The target is a YkgJ family cysteine cluster protein.

Target sequence: MTNKKKAGKAVKAIKITPENKCSLCTGTKCCQYITLHIDTPRSMADFDTLLWQVSHRNIQFYKDSDGWFMLVVGAPCEHITEMGQCGIYAVRPMICRGYSNDECEFDSSAEEGFDLFFDSYKTLDDYCRKRYKKWDKRFKKLVGK

Starting minibinder sequence: SDALLRELIALVKEFVRDRAGDRYRVAVDLLENDDDPDGRPVISLAVSPADRPSTNFALAYVPVEGRSRDEMLADLEAKARAAVEELAAQ

Predicted starting complex, target first:
């Protein structure tokens, strides 16, 4: 990292390159949350369970082409340094090594890929109410479960 | 089957992208139809503006039972077009 690979023409501004992008990153967006694949919710009972989970702080859900995921937000990695870098870069877990500079969130937001996104009880409840005609009556149907 | 659903998802997403670019998100799932007394599964289609994928969407349903791949795809494309038109009129 301290190895100087920047072009020898740093006259006005440092150009962002694949070689220096991580050292210039001050947000470390890739380390601020985790995602967990979940089974596709298929029934009112499944969505009711998601309502319980999304009611907790820092819990969100999204769907993309690969399926449904829980987002655990507000969970910064313990290894983010005060400089906004990975303090264990050389020995970081394999999932972290799978990131390429071209797919790094330094250049883009993860939200750009979401087909559905739910950050609260209200947003998921509204979706379910539109989805299921009997949503507001579900408690009688779900009692035996 | 899962392979058929993945194919339909890709085709409907491409259909919407070809007509309206990246302005809309398309979600397709096979869901239990709790509103159907017989519990028959249904393909759920949700279309939303890309900047509001969770709060402003149009929903449609496509029957699965007794339908061929081509019948399901044609129905999905027609409903996706209608959904985009509904959202664009807002």
């Amino acid at each position: 990292m301290t190895n100087k690979k920047k072009a020898g023409k740093a006259v006005k501004a440092i150009k962002i390159t694949p070689e220096n992008k991580c050292s210039l990153c001050t947000g470390t967006k890739c380390c601020q949350y985790i995602t967990l694949h979940i089974d596709t919710p298929r029934s009112m009972a499944d969505f009711d369970t998601l309502l319980w989970q999304v009611s907790h702080r820092n819990i969100q859900f999204y769907k993309d082409s690969d399926g449904w995921f829980m987002l655990v937000v507000g969970a910064p990695c313990e290894h983010i340094t005060e400089m906004g870098q990975c303090g264990i870069y050389a020995v970081r877990p394999m999932i972290c090594r799978g990131y390429s500079n071209d797919e790094c969130e330094f250049d883009s937001s993860a939200e750009e890929g979401f087909d559905l996104f739910f950050d609260s009880y209200k947003t998921l409840d509204d979706y379910c109410r539109k989805r299921y005609k009997k949503w507001d009556k579900r408690f009688k149907k779900l009692v035996g479960k | 089957s899962d392979a058929l659903l993945r194919e339909l998802i890709a085709l409907v997403k491409e259909f919407v992208r070809d007509r309206a670019g990246d302005r809309y998100r398309v979600a397709v799932d096979l869901l239990e139809n709790d509103d159907d007394p017989d519990g028959r599964p249904v393909i759920s289609l949700a279309v939303s503006p890309a900047d509001r994928p969770s709060t402003n969407f149009a929903l449609a349903y496509v029957p699965v039972e007794g339908r061929s791949r081509d019948e399901m795809l044609a129905d999905l494309e027609a409903k996706a077009r209608a959904a985009v038109e509904e959202l664009a009129a807002q």

Every structure and outcome here is a computed prediction, and none has been confirmed by experiment.

## Step 1: R25A and D29I

Problem: The reference, meaning the best design so far, is the starting binder. Would its R25A, D29I variant bind the target more weakly or more strongly?

Solution: Much more weakly, by prediction. In the binder's first strand, R25 hydrogen-bonds to the backbone of target E112 and rests against D115, while D29 forms a salt bridge with target K63 and a hydrogen bond with W68. Neither new side chain can make those polar links. The variant has no reliable pose, and the two effects cannot be separated.

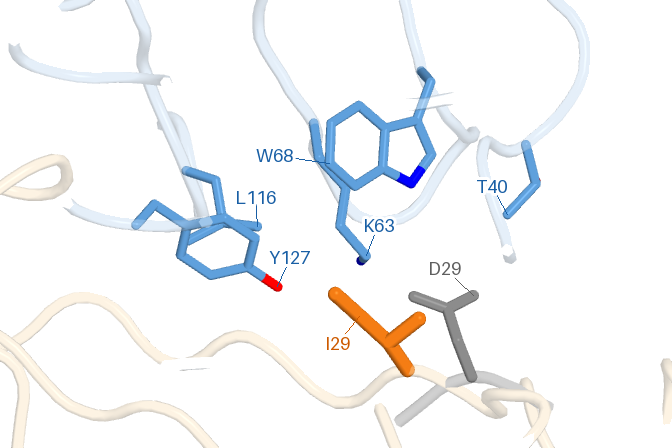
D29I near target K63 and W68, with the old side chain gray, the new one orange and target residues blue. Only one of the repeated predictions is pictured each time, with dashes for its possible hydrogen bonds; the description keeps to bonds found in a majority of the models.

## Step 2: D29E and L31K

Problem: What happens to binding in the D29E, L31K variant?

Solution: It is predicted to go down. One edit lengthens the acid facing target K63, and the other puts lysine where binder L31 lies against target R42 and R131. Repulsion from those arginines is plausible, but the modelled placement is too uncertain to show it.

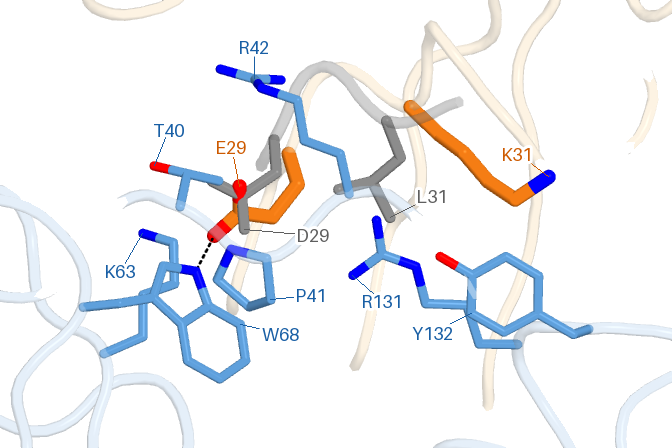
D29E and L31K with target R42, K63, W68 and R131.

## Step 3: A27E and D34N

Problem: If you try A27E and D34N in the binder, what outcome do you anticipate?

Solution: A large predicted decline. Binder A27 fits against target K63 and L116, where glutamate may be too bulky. Binder D34, in the following loop, touches target M44 and Y132 and hydrogen-bonds to the M44 backbone, so losing its charge could also matter. No dependable pose emerges to decide between these ideas.

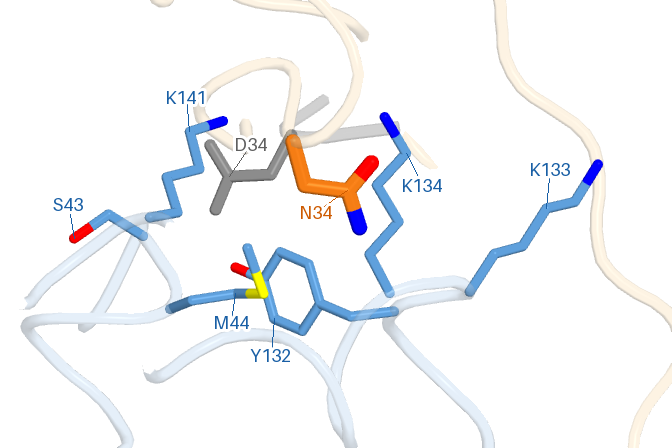
D34N among target M44, Y132 and K141.

## Step 4: L5I and R25E

Problem: Estimate whether L5I with R25E improves, impairs or maintains binding.

Solution: The pair impairs predicted binding. Position 5, in the binder's first helix, has no lasting target contact before or after. Binder E25 still lies against target D115, but it loses the hydrogen bond to the E112 backbone and brings two negative charges together, making it the likelier cause.

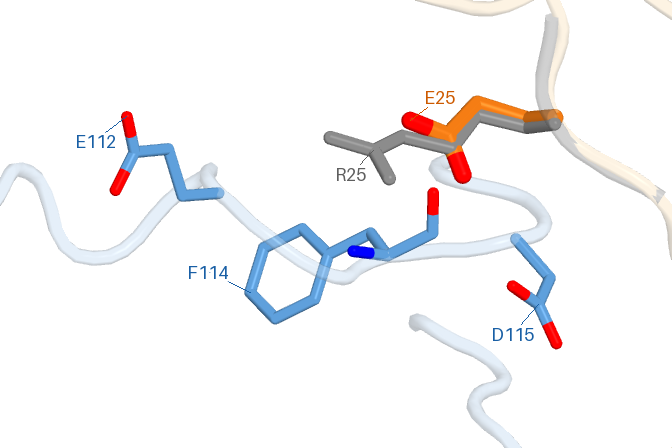
R25E beside target E112, F114 and D115.

## Step 5: E32D and D34S

Problem: Would the E32D, D34S variant bind more weakly than the reference, or more strongly?

Solution: More weakly, the prediction suggests. Binder E32 pairs backbone to backbone with target R42 and leans on R42 and S43, close to where binder D34 meets target M44. Both edits shorten side chains and may loosen this patch, though the variant cannot be placed with confidence.

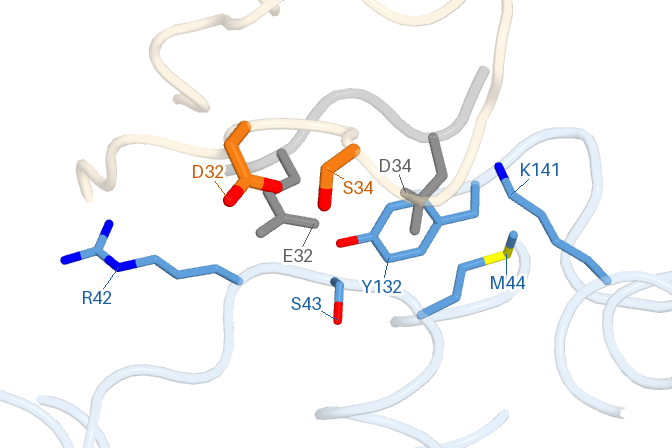
E32D and D34S laid onto the earlier design's pose, near target R42, S43 and M44.

## Step 6: R25H and V28E

Problem: What happens to binding with R25H and V28E?

Solution: It is predicted to fall sharply, leaving no trustworthy pose. Histidine is shorter than arginine and mostly neutral, so it probably suits target E112 and D115 poorly. Binder V28 bonds to target K63 through its backbone, which glutamate also has, but valine is the better strand former.

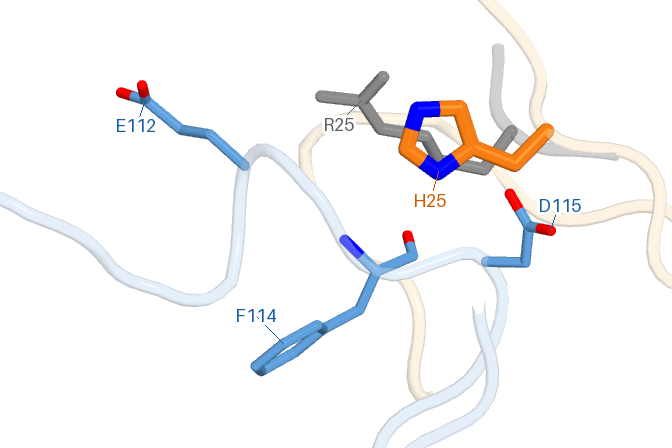
R25H with target E112, F114 and D115.

## Step 7: P53N and F57I

Problem: If you try P53N and F57I, what do you expect for binding?

Solution: Essentially no predicted change. In this binder loop, position 53 makes no steady contact either way. I57 keeps the phenylalanine's contact with target Y127 and adds K130, suggesting that an aromatic ring is dispensable. Binder R6 and R52 gain links to target D66 and E111, respectively, without a net benefit.

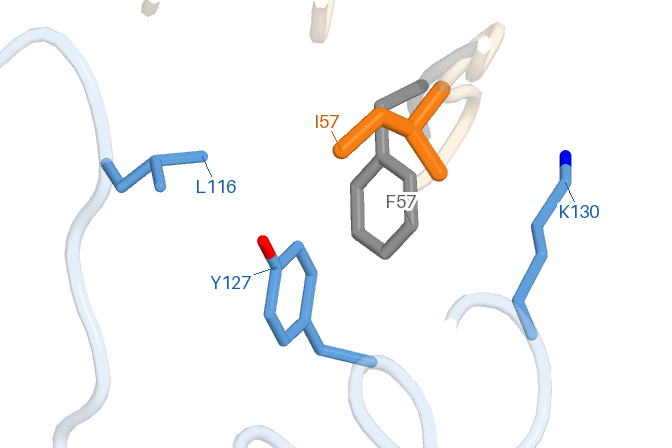
F57I near target L116, Y127 and K130.

## Step 8: R25Y and V26H

Problem: Estimate the effect of R25Y with V26H on binding.

Solution: The pair is expected to impair it severely. Tyrosine removes the positive charge beside target D115, a residue that binder V26 only grazes. The lost charge is a reasonable suspect, but the pose is uncertain and histidine may also disturb the strand.

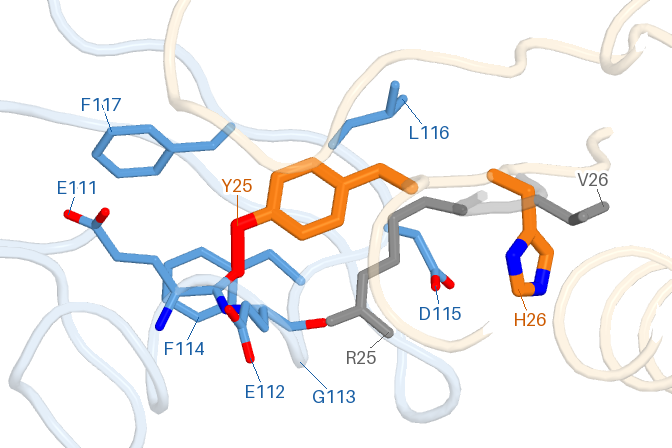
R25Y and V26H along target residues E111 to F117.

## Step 9: S54P and F57P

Problem: Would the S54P, F57P variant bind more weakly or more strongly than the reference?

Solution: Much more strongly, by prediction, and it becomes the reference. Binder S54 offers only a hydrogen bond to the target F117 backbone. P54 bonds there through its own backbone and nestles against target F114, D115, L116 and F117. P57 keeps target Y127, adds L116 and forms a backbone hydrogen bond with K130.

Between them, binder T55 and N56 now engage target F117 and K130, respectively, although binder V28 loses its bond to target K63. The proline rings probably stiffen the loop in a shape that fits this largely nonpolar surface, but neither is tested alone.

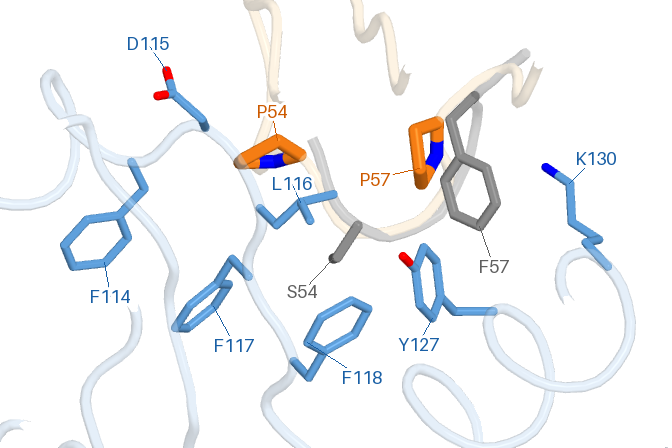
S54P and F57P with target F114, L116, F117, Y127 and K130.

## Step 10: K13N and L31D

Problem: What happens to binding when K13N and L31D are added to this reference?

Solution: It is predicted to stay put, so neither edit is kept. The binder's first helix loses the salt bridge from K13 to target D115. Meanwhile, D31 turns leucine's packing against target R131 into a salt bridge and hydrogen-bonds to Y132. The loss and gain may cancel.

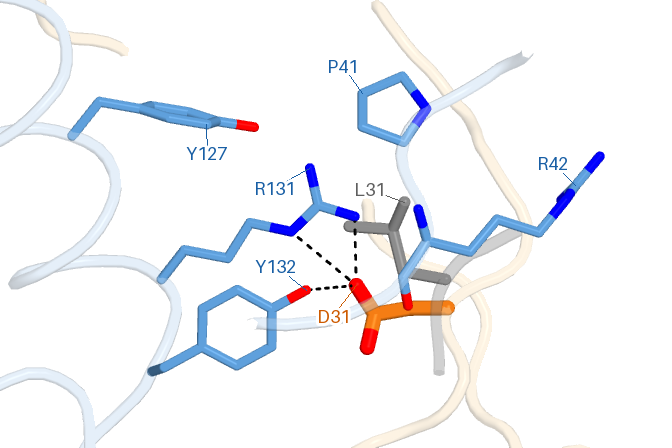
L31D near target R42, R131 and Y132.

## Step 11: A27N and Y61E

Problem: If you try A27N and Y61E, what outcome do you anticipate?

Solution: Essentially no change in computed binding. Binder N27 hydrogen-bonds to target K63 and stays against D115 and L116. In the binder's third strand, E61 forms a salt bridge with target R131, replacing tyrosine's packing there and its bond to the K130 backbone. This looks like an even trade.

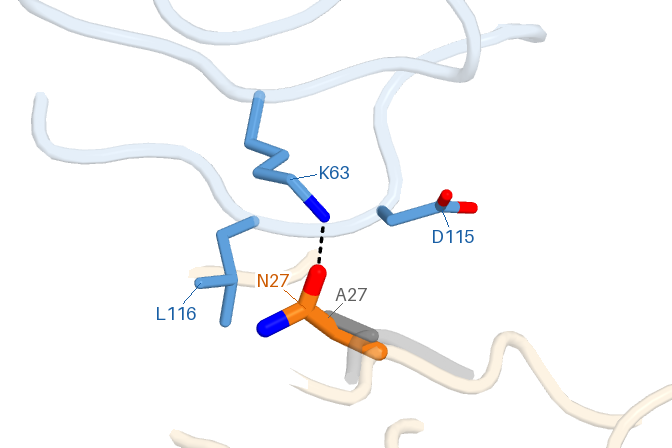
A27N beside target K63, D115 and L116.

## Step 12: R25K and E32L

Problem: Estimate whether R25K with E32L improves, impairs or maintains binding.

Solution: The pair maintains predicted binding. Binder K25 keeps the positive charge and the bonds that arginine makes in this reference to the backbone of target E111 and F114. Binder L32 preserves the backbone pairing with target R42 and the packing against R42 and S43, so these contacts apparently need no acid.

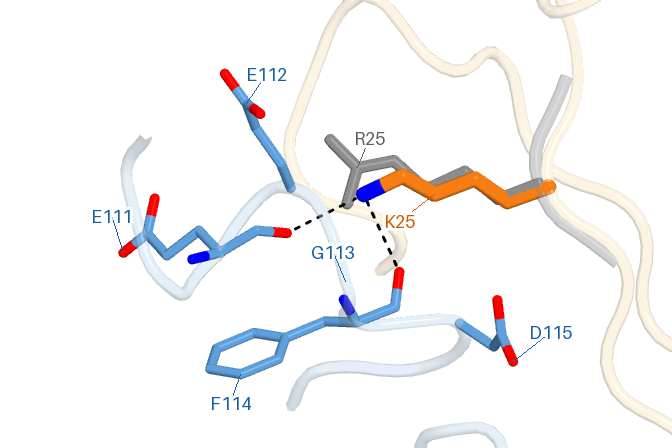
R25K with target E111, F114 and D115.

## Step 13: I9E and Y61D

Problem: Would the I9E, Y61D variant bind more weakly than the reference, or more strongly?

Solution: More strongly, by prediction, and both edits join the reference. In the first helix, binder I9 has no steady partner, whereas E9 forms a salt bridge with target K63, despite sitting near the like-charged D115. Binder D29 gives up its own bridge to K63 and settles against target W68. Binder D61 trades tyrosine's contacts for a salt bridge with target R131. Both acids plausibly help by meeting positive charges, but their shares are unknown.

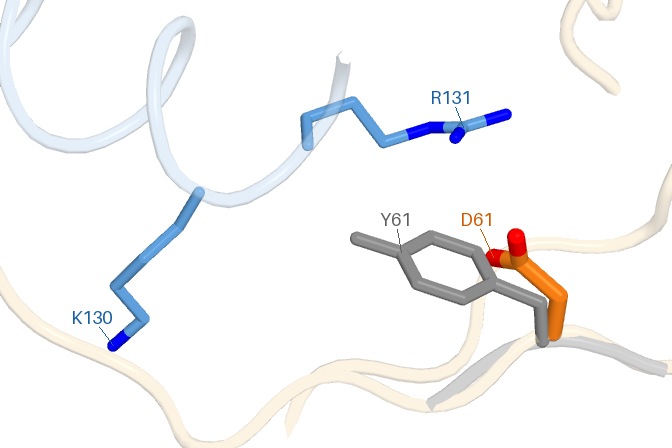
Y61D near target K130 and R131.

## Step 14: L31K and D61L

Problem: What happens to binding in the L31K, D61L variant?

Solution: It is predicted to drop. Binder L61 loses the salt bridge to target R131 and finds no other partner. Binder K31 hydrogen-bonds to the R131 backbone but brings positive charge to an already basic patch. A new bridge from binder D29 to that arginine apparently fails to compensate.

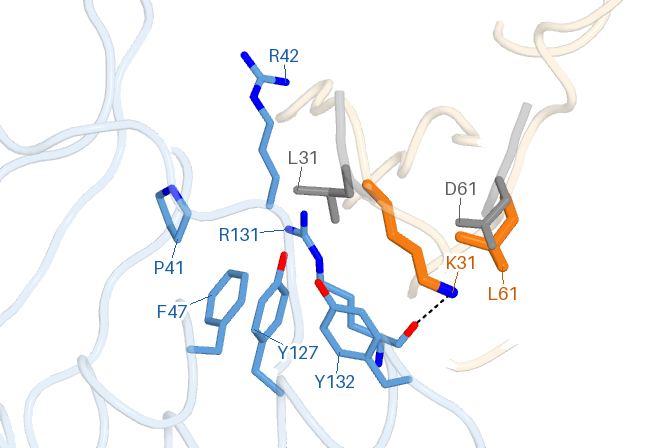
L31K and D61L with target R42, R131 and Y132.

## Step 15: R67Q and M72Q

Problem: If you try R67Q and M72Q, what do you expect for binding?

Solution: Essentially no predicted change. Binder position 67 lies in a loop and 72 in the second helix. Neither engages the target steadily before or after, which probably explains the tolerance.

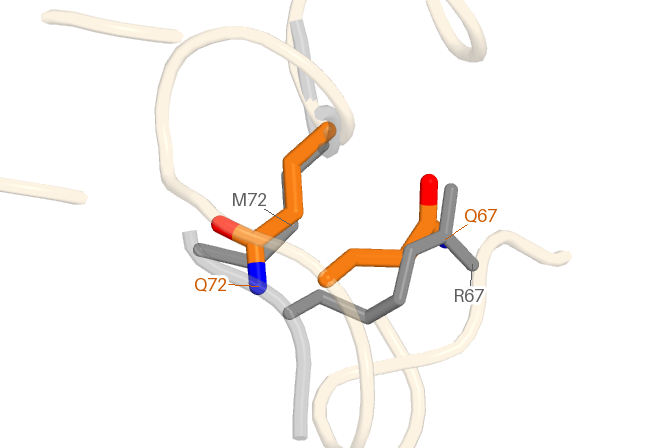
R67Q and M72Q, with no target residue close enough to draw.

## Step 16: L30Y and S48H

Problem: Estimate the effect of L30Y with S48H on binding.

Solution: The pair is expected to impair it. Binder Y30 retains leucine's backbone hydrogen bond to target R42. In the second strand, S48 only brushes target D115, and H48 has no lasting contact. These small differences do not explain the decline.

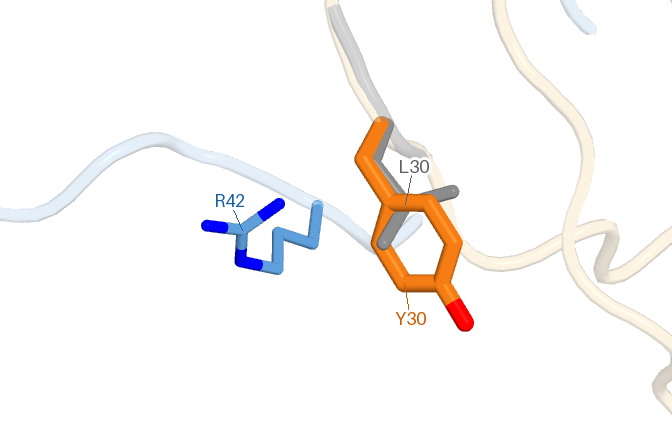
L30Y beside target R42.

## Step 17: V28F and L31V

Problem: Would the V28F, L31V variant bind more weakly or more strongly?

Solution: More weakly, according to the prediction. Binder position 28 hardly reaches target K63 with either side chain. The shorter V31 keeps target R42 but loses R131, and neighboring contacts shift, with binder A27 slipping off target L116. Reduced reach at 31 is one possible cause.

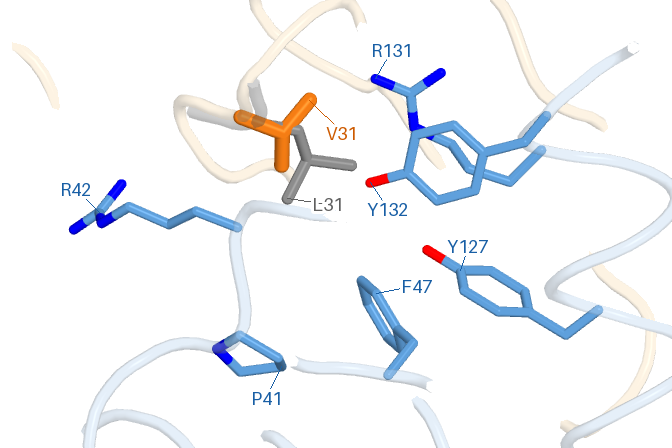
L31V among target R42, F47 and R131.

## Step 18: D29L and L30E

Problem: What happens to binding with D29L and L30E?

Solution: It is predicted to hold level, and the reference stands. Binder L29 cannot hydrogen-bond to target W68 but lies against K63, W68 and L116. Binder E30 adds a salt bridge to target R42, while binder D34 loses its bond to the target M44 backbone. The changes seem to balance, so aspartate at 29 is not essential in this setting.

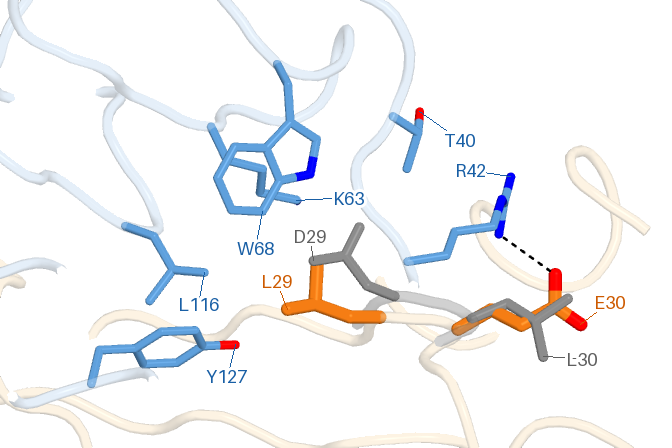
D29L and L30E with target R42, K63, W68 and L116.

## What the target wants

The best design is the step 13 variant, which carries I9E, S54P, F57P and Y61D and is predicted to bind far better than the start.

Final sequence: SDALLRELEALVKEFVRDRAGDRYRVAVDLLENDDDPDGRPVISLAVSPADRPPTNPALADVPVEGRSRDEMLADLEAKARAAVEELAAQ

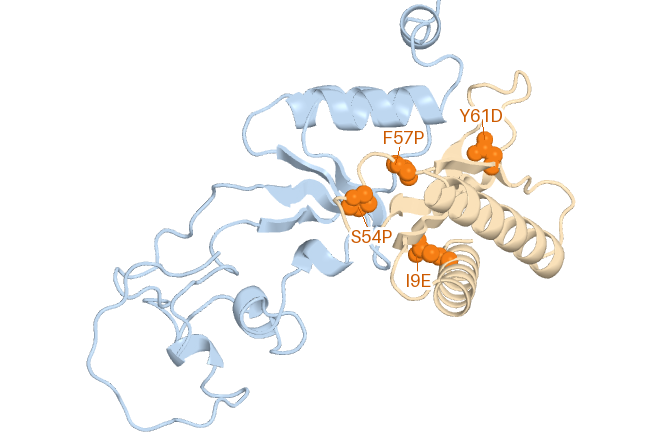
The final complex, with the target pale blue, the binder pale orange and side chains that differ from the start as orange spheres.

The predictions most clearly favor a pair of prolines at binder positions 54 and 57, fitted against target F114 to F117 and Y127. They also favor acids at 9 and 61 together, facing target K63 and R131, and arginine or lysine at 25, near the acidic stretch from target E111 to D115.

The binder's first strand and the loop after it carry much of the remaining interface. Positions 30 and 32 hold target R42 through their backbones and accept some side-chain changes. Alanine or asparagine suits 27, aspartate or leucine can serve at 29 and 31, and aspartate is best retained at 34, beside target M44.

The predictions disfavor removing the positive charge at binder position 25, placing lysine or valine at 31, and replacing V28 with glutamate or phenylalanine. Because every edit is tested with a partner, each of these single-position preferences remains an inference.